# Reviewing a minibinder against WD repeat domain 27

A tyrosine on a target strand, grouped with an isoleucine and a valine, marks this site on WD repeat domain 27 from Percomorphaceae. Nearby loops supply histidines and charged side chains. The binder is an 80-residue minibinder, and the target sequence may represent just one domain of the protein.

Target sequence: MIDGKLSLSLTCDKLLINQQLACCQSYSGIPQHGKNVLIYSNKQTQQKPLVLTGHHDDITAMTFGKKSSPIILCSASSDYIIIWDIEACQKRRQEGKLAAGTVIGTLLGKVVHLSFCFSDERVAACSGTTLHVLSSKRQEVIHTLKGHLGPLTSAEFCPWNTNILVSTSEDRTFKVWDLKTGGVFYQSFVLSGSPLLSVLFLEREQHLITGSTDGQVWCFSFNDDVKCHLVKKMDLQKMEKRHGERQETVIPLFPSSLVSSSPLLLESPLNAELKRKEPSHPKKKGQQPRCL

Starting binder: MEFRIINFDKKIVVARVLRLGKPIKEKFKFKDEEGEEKELEIEARIDKENNDVIQDVSVFDKNGKELIALKFIEPIKKKS

All structures and outcomes here are computed rather than measured, by predicting each complex and scoring its interface.

In the starting model, the binder's fourth strand pairs with the target backbone at G101, V103 and Q139, laying L70 and F72 against the tyrosine, target Y80. The binder's first helix meets target H56 and D57, and its third strand reaches target R138. Each trial modifies the template, meaning the best design so far.

## Trial 1: D52Y

D52Y scores far below the template. On the binder's third strand, D52 forms a salt bridge with target R138. Tyrosine replaces that charge with a bulky neutral ring, and the variant has no reliable predicted placement, which suggests that the charge pair matters.

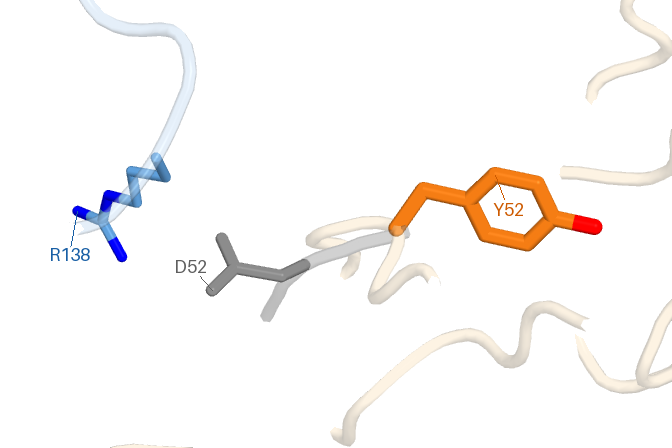
D52Y is laid onto the earlier pose near target R138, with the old side chain gray, the new one orange and target residues blue. Here and below, any dashes link polar atoms that lie close in one sampled model; some don't hold up in repeat predictions, and the text doesn't count them.

## Trial 2: F8Q

F8Q underperforms badly in silico. Binder F8, in the first helix, rests against target H56, whereas the glutamine variant cannot be positioned with confidence. A flexible amide may be a poor replacement for the ring, either against the histidine or within the binder's own fold.

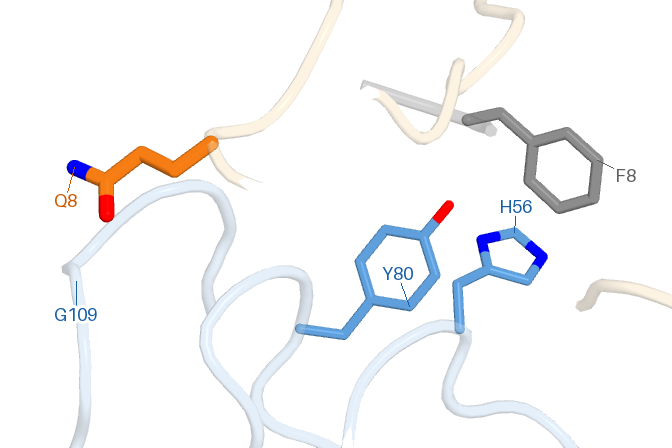
F8Q is overlaid on the earlier pose with target H56, Y80 and G109.

## Trial 3: I68P

By the score, I68P is far inferior to the template. Binder I68 lies in the fourth strand against target G54, and with proline the docking becomes uncertain. Proline lacks a backbone NH and restricts backbone angles, so it probably distorts the strand just ahead of its pairing with the target.

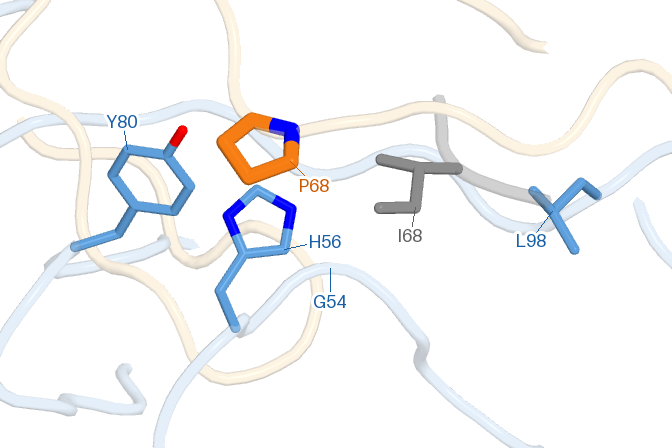
I68P is placed on the earlier pose among target G54, H56, Y80 and L98.

## Trial 4: F8P and F72Y

Together, F8P and F72Y score far below the template. Binder F8 contacts target H56 and binder F72 covers target Y80 and V103, but no dependable arrangement emerges for their replacements. Proline could disrupt the first helix, or the added hydroxyl could be costly to bury; the trial does not separate the two.

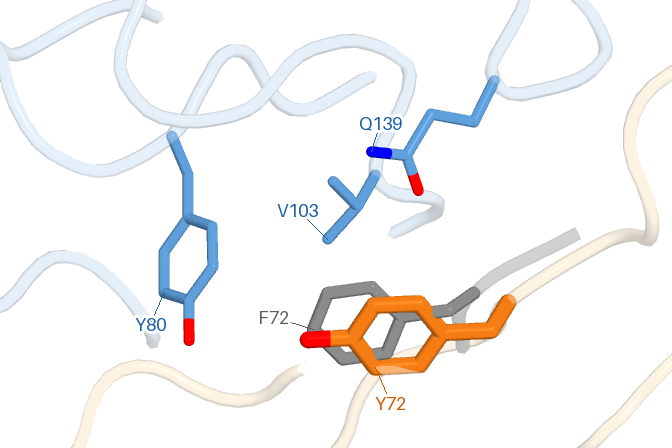
F72Y appears with target Y80, V103 and Q139.

## Trial 5: L70E and F72E

The pair L70E and F72E underperforms by a wide margin in silico. In the template, both fourth-strand residues touch target Y80 and V103, with L70 also reaching target I82 and G101. The variant has no convincing binding mode, plausibly because carboxylates would have to shed water against a largely nonpolar patch while repelling each other.

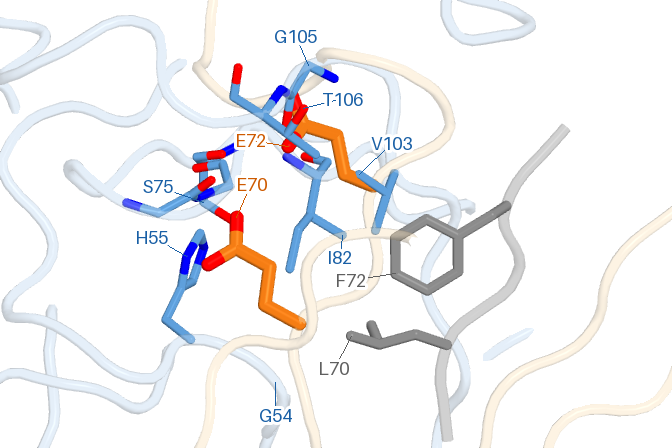
L70E and F72E are laid onto the earlier pose, with target residues including D79, Y80, I82 and V103.

## Trial 6: L70I and K71R

L70I with K71R is much inferior by the score. Binder L70 sits in the patch around target Y80, while K71 makes backbone hydrogen bonds to target G101 and V103. Although both substitutions preserve chemical class, confidence in the complex is lost. Isoleucine's earlier branching may spoil the fit, or arginine's larger head may be hard to accommodate.

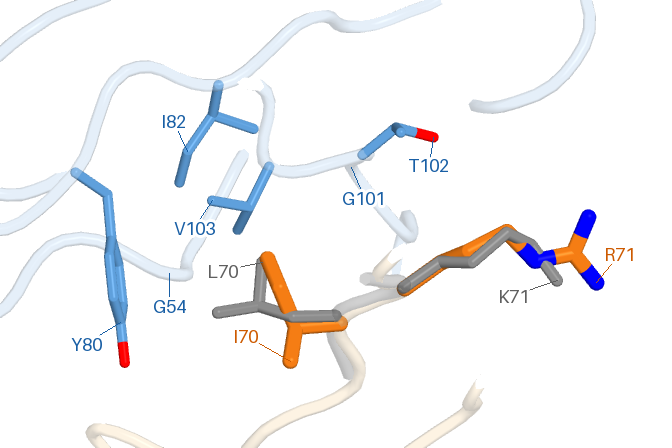
L70I and K71R are shown with target G54, Y80, I82, G101, T102 and V103.

## Trial 7: N50E and L67H

Combining N50E and L67H gives a design that scores far below the template. Binder N50, in a loop, only grazes target R138, and L67 in the fourth strand has a backbone hydrogen bond to target T53. An acid near an arginine is chemically reasonable, but the variant's placement is too uncertain to show a new salt bridge or explain the drop.

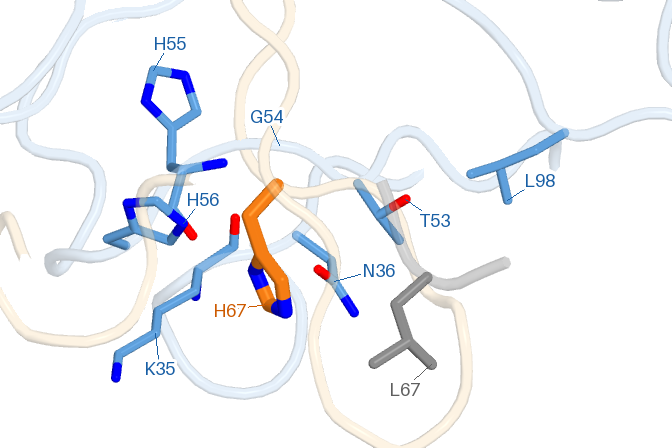
L67H is overlaid on the earlier pose near target residues including T53, G54, H55 and L98.

## Trial 8: I6L and A69N

I6L with A69N scores about level with the template. Binder loop residue 6 trades a glancing contact with target L107 for a backbone hydrogen bond to target H56. On the fourth strand, N69 keeps alanine's contact with target A100 and its backbone pairing with G101, and adds a hydrogen bond to target R92. The new bonds bring no net gain, perhaps because they replace bonds to water, and the starting design remains the template.

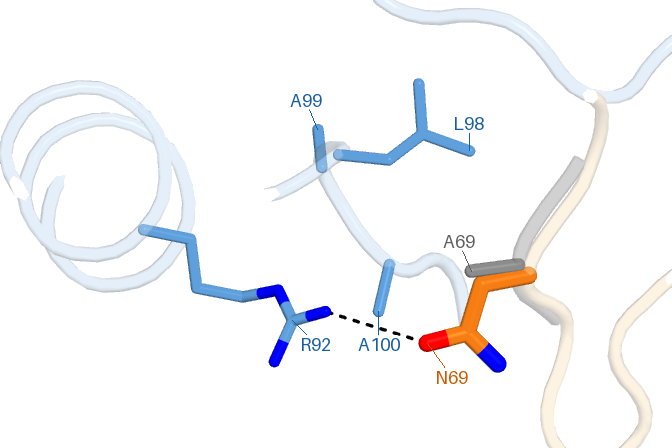
A69N is shown beside target R92, L98, A99 and A100.

## Trial 9: K71F

K71F heavily underperforms the template in silico. Binder K71 holds target G101 and V103 through its backbone, which phenylalanine could also do in principle, yet the variant finds no trustworthy pose. The contacts do not explain this, though lysine's charge or flexibility may help the strand sit properly.

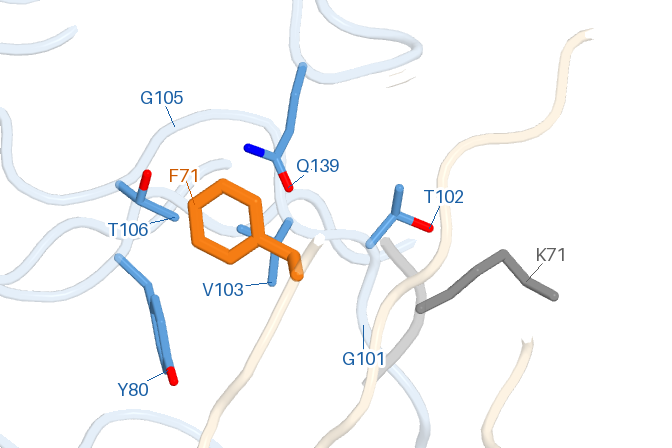
K71F is set on the earlier pose with target residues including G101, T102, V103 and Q139.

## Trial 10: I68T and A69V

I68T and A69V together score above the template, and both are carried forward. Binder V69 retains the contact with target A100 and the backbone pairing with G101, and now reaches target L98. Where binder I68 pressed against target G54, T68 only brushes T53, G54 and L98. Valine's extra nonpolar surface and preference for strands may account for the gain, but neither substitution is tested alone.

Elsewhere, binder F8 loses its contact with target H56. In this new template, the backbone hydrogen bond to target Y80 comes from binder I6 instead of N7.

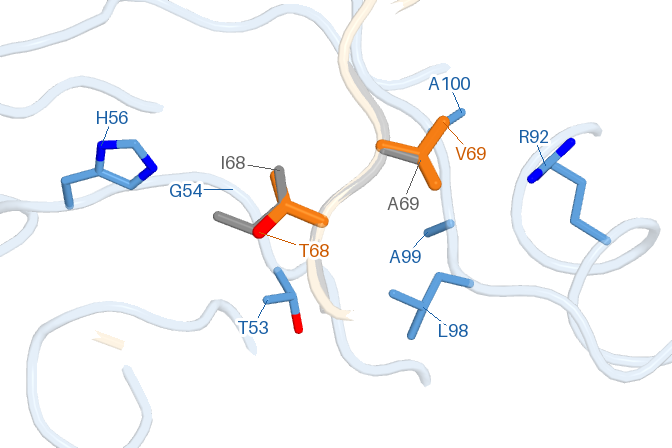
I68T and A69V appear with target residues including T53, G54, L98 and A100.

## Trial 11: N7Q

N7Q is far inferior to the new template by the score. Binder N7, in the first helix, has no stable target contact, whereas Q7 makes a backbone hydrogen bond to target Y80 and leans on target L107. The binder also adopts a different pose, so these local gains may come at the expense of the overall fit.

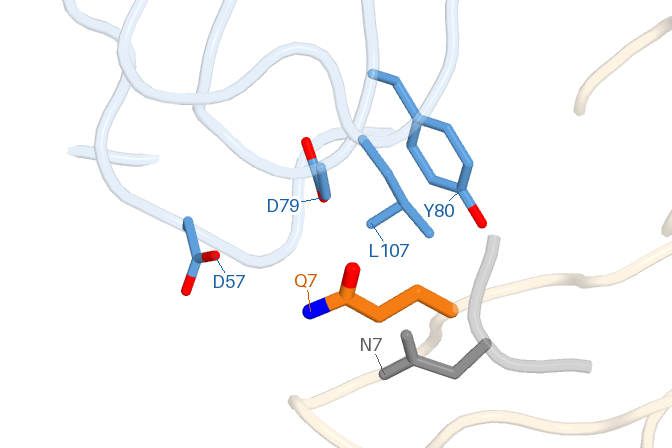
N7Q is shown with the old binder laid onto the new pose, beside target D57, D79, Y80 and L107.

## Trial 12: I6K

I6K scores on a par with the template and is not kept. Binder loop residue I6 lies against target Y80 and L107, with a backbone hydrogen bond to Y80, while lysine makes no lasting contact. Those interactions appear dispensable, or else their loss is offset elsewhere.

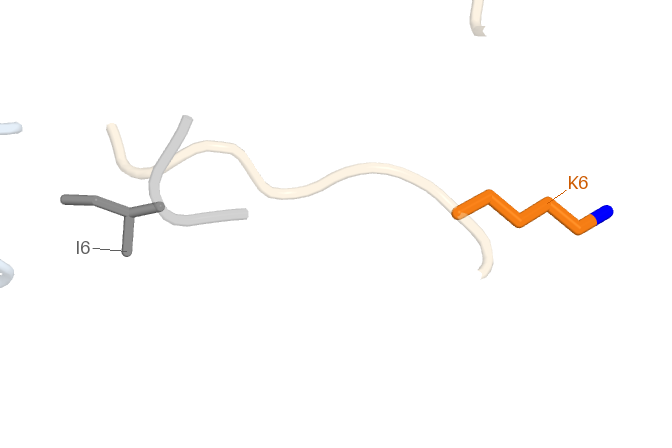
I6K is shown with the old binder laid onto the new pose and no target residue near enough to draw.

## Trial 13: I73L

With I73L, the design scores far below the template. Binder I73, in the fourth strand, fits against target T102 and R138 and pairs its backbone with target Q139. Leucine has the same size but leaves the docking unresolved, suggesting that isoleucine's branch next to the backbone supports the local packing or strand shape.

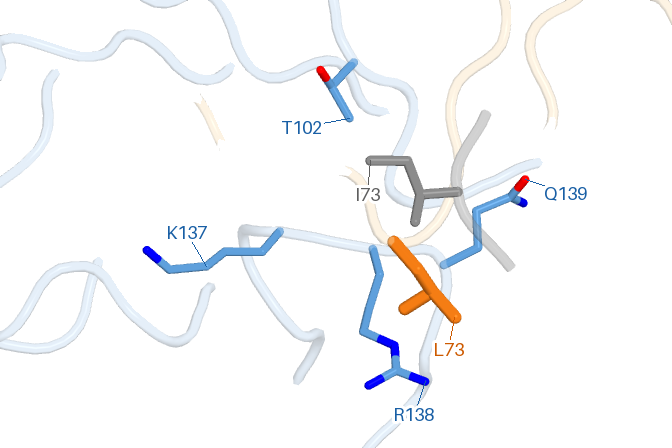
I73L is overlaid on the earlier pose with target T102, K137, R138 and Q139.

## Trial 14: I73E

I73E underperforms severely in silico. Glutamate could in principle pair with target K137 or R138, but no credible complex replaces the one in which isoleucine contacts target T102 and R138. Taken with I73L, this points to a need for isoleucine's shape that neither hydrophobicity nor complementary charge satisfies.

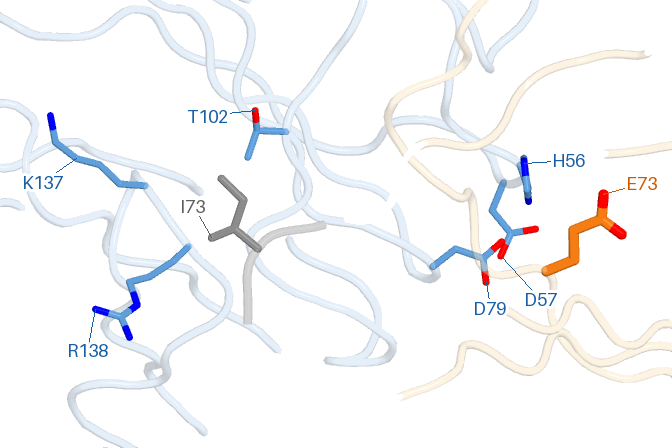
I73E is placed on the earlier pose, with target residues including T102, K137 and R138.

## Trial 15: R4F and E74M

R4F with E74M is inferior to the template by the score. Binder loop residue R4 lies against target H56 and forms a salt bridge with target D57, while F4 holds no consistent contact. On the fourth strand, E74 rests on target Q139, which M74 only skims. Losing the charge pair is a plausible cause, although either substitution could contribute.

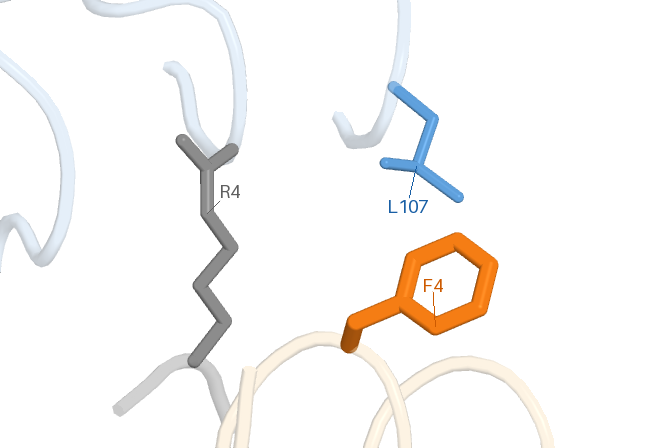
R4F appears near target L107, with the old binder laid onto the new pose.

## Trial 16: V69D and L70T

The combination of V69D and L70T scores far below the template. Binder V69 contacts target L98 and A100, and binder L70 fills the patch formed by target Y80, I82, G101 and V103. The variant cannot be placed reliably. A charge at one position and a smaller polar group at the other probably remove too much nonpolar packing, though their shares are unknown.

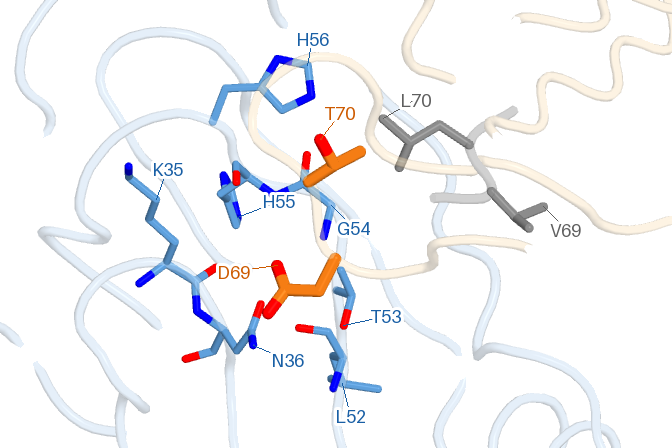
V69D and L70T are laid onto the earlier pose, with target residues including K35, N36, T53 and H56.

## Trial 17: I6P

I6P outperforms the template in silico and is kept. Proline gives up isoleucine's contacts with target Y80 and L107 and makes no persistent ones itself. Nearby, binder M1 gains packing against target G54 and a backbone pairing with target H55, and binder R4 gains a hydrogen bond to target H56. Lysine sheds the same contacts without benefit, so the gain may come from proline's rigidity steering the N-terminal loop toward the target.

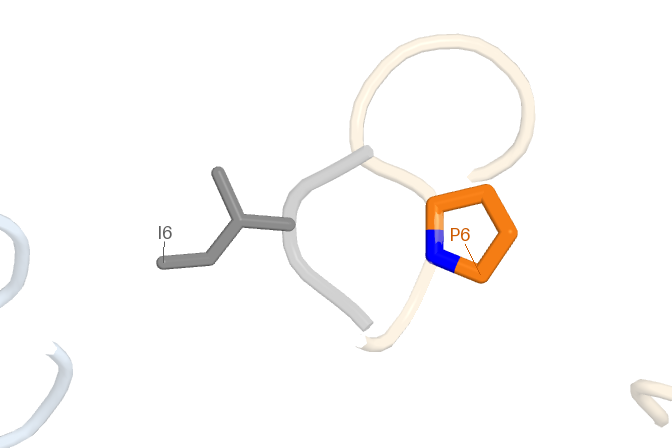
I6P is shown with the old binder laid onto the new pose and no target residue within drawing range.

## The design with I6P, I68T and A69V

The best design overall carries I6P, I68T and A69V. It scores far above the starting binder, and its interface is predicted with confidence.

Final binder: MEFRIPNFDKKIVVARVLRLGKPIKEKFKFKDEEGEEKELEIEARIDKENNDVIQDVSVFDKNGKELTVLKFIEPIKKKS

The binder's N-terminal loop now follows target residues G54 to D57. Alongside the M1 and R4 contacts, binder E2 forms a salt bridge with target K35, and the backbone of F3 bonds to target H56. The fourth strand keeps its pairing, and binder T68 now hydrogen-bonds to the backbone of target T53.

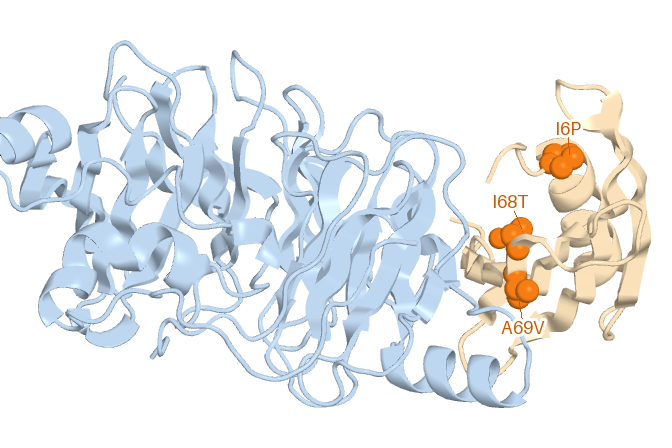
The final complex shows the target in pale blue and the binder in pale orange, with side chains that differ from the start as orange spheres.

## What this target wants from a binder

The predictions favor a binder strand that pairs with target G101, V103 and Q139 and presents closely fitting nonpolar side chains. Binder L70 and F72 cover the patch around target Y80, and I73 supplies a beta-branched shape against target T102 and R138. Valine at binder position 69, facing target L98 and A100, is favored in combination with threonine at 68.

Around that strand, the preferred models have an acid at binder position 52 for target R138, arginine at 4 for target H56 and D57, and lysine retained at 71. Proline suits the loop at position 6, although it scores poorly in the strand at 68.

The predictions disfavor acidic substitutions across binder positions 69, 70, 72 and 73, though only I73E is tested alone. They also argue for keeping N7 and, on the evidence of the starting design, F8. Even a conservative change such as I73L can be costly, and an added hydrogen bond does not by itself mean stronger predicted binding.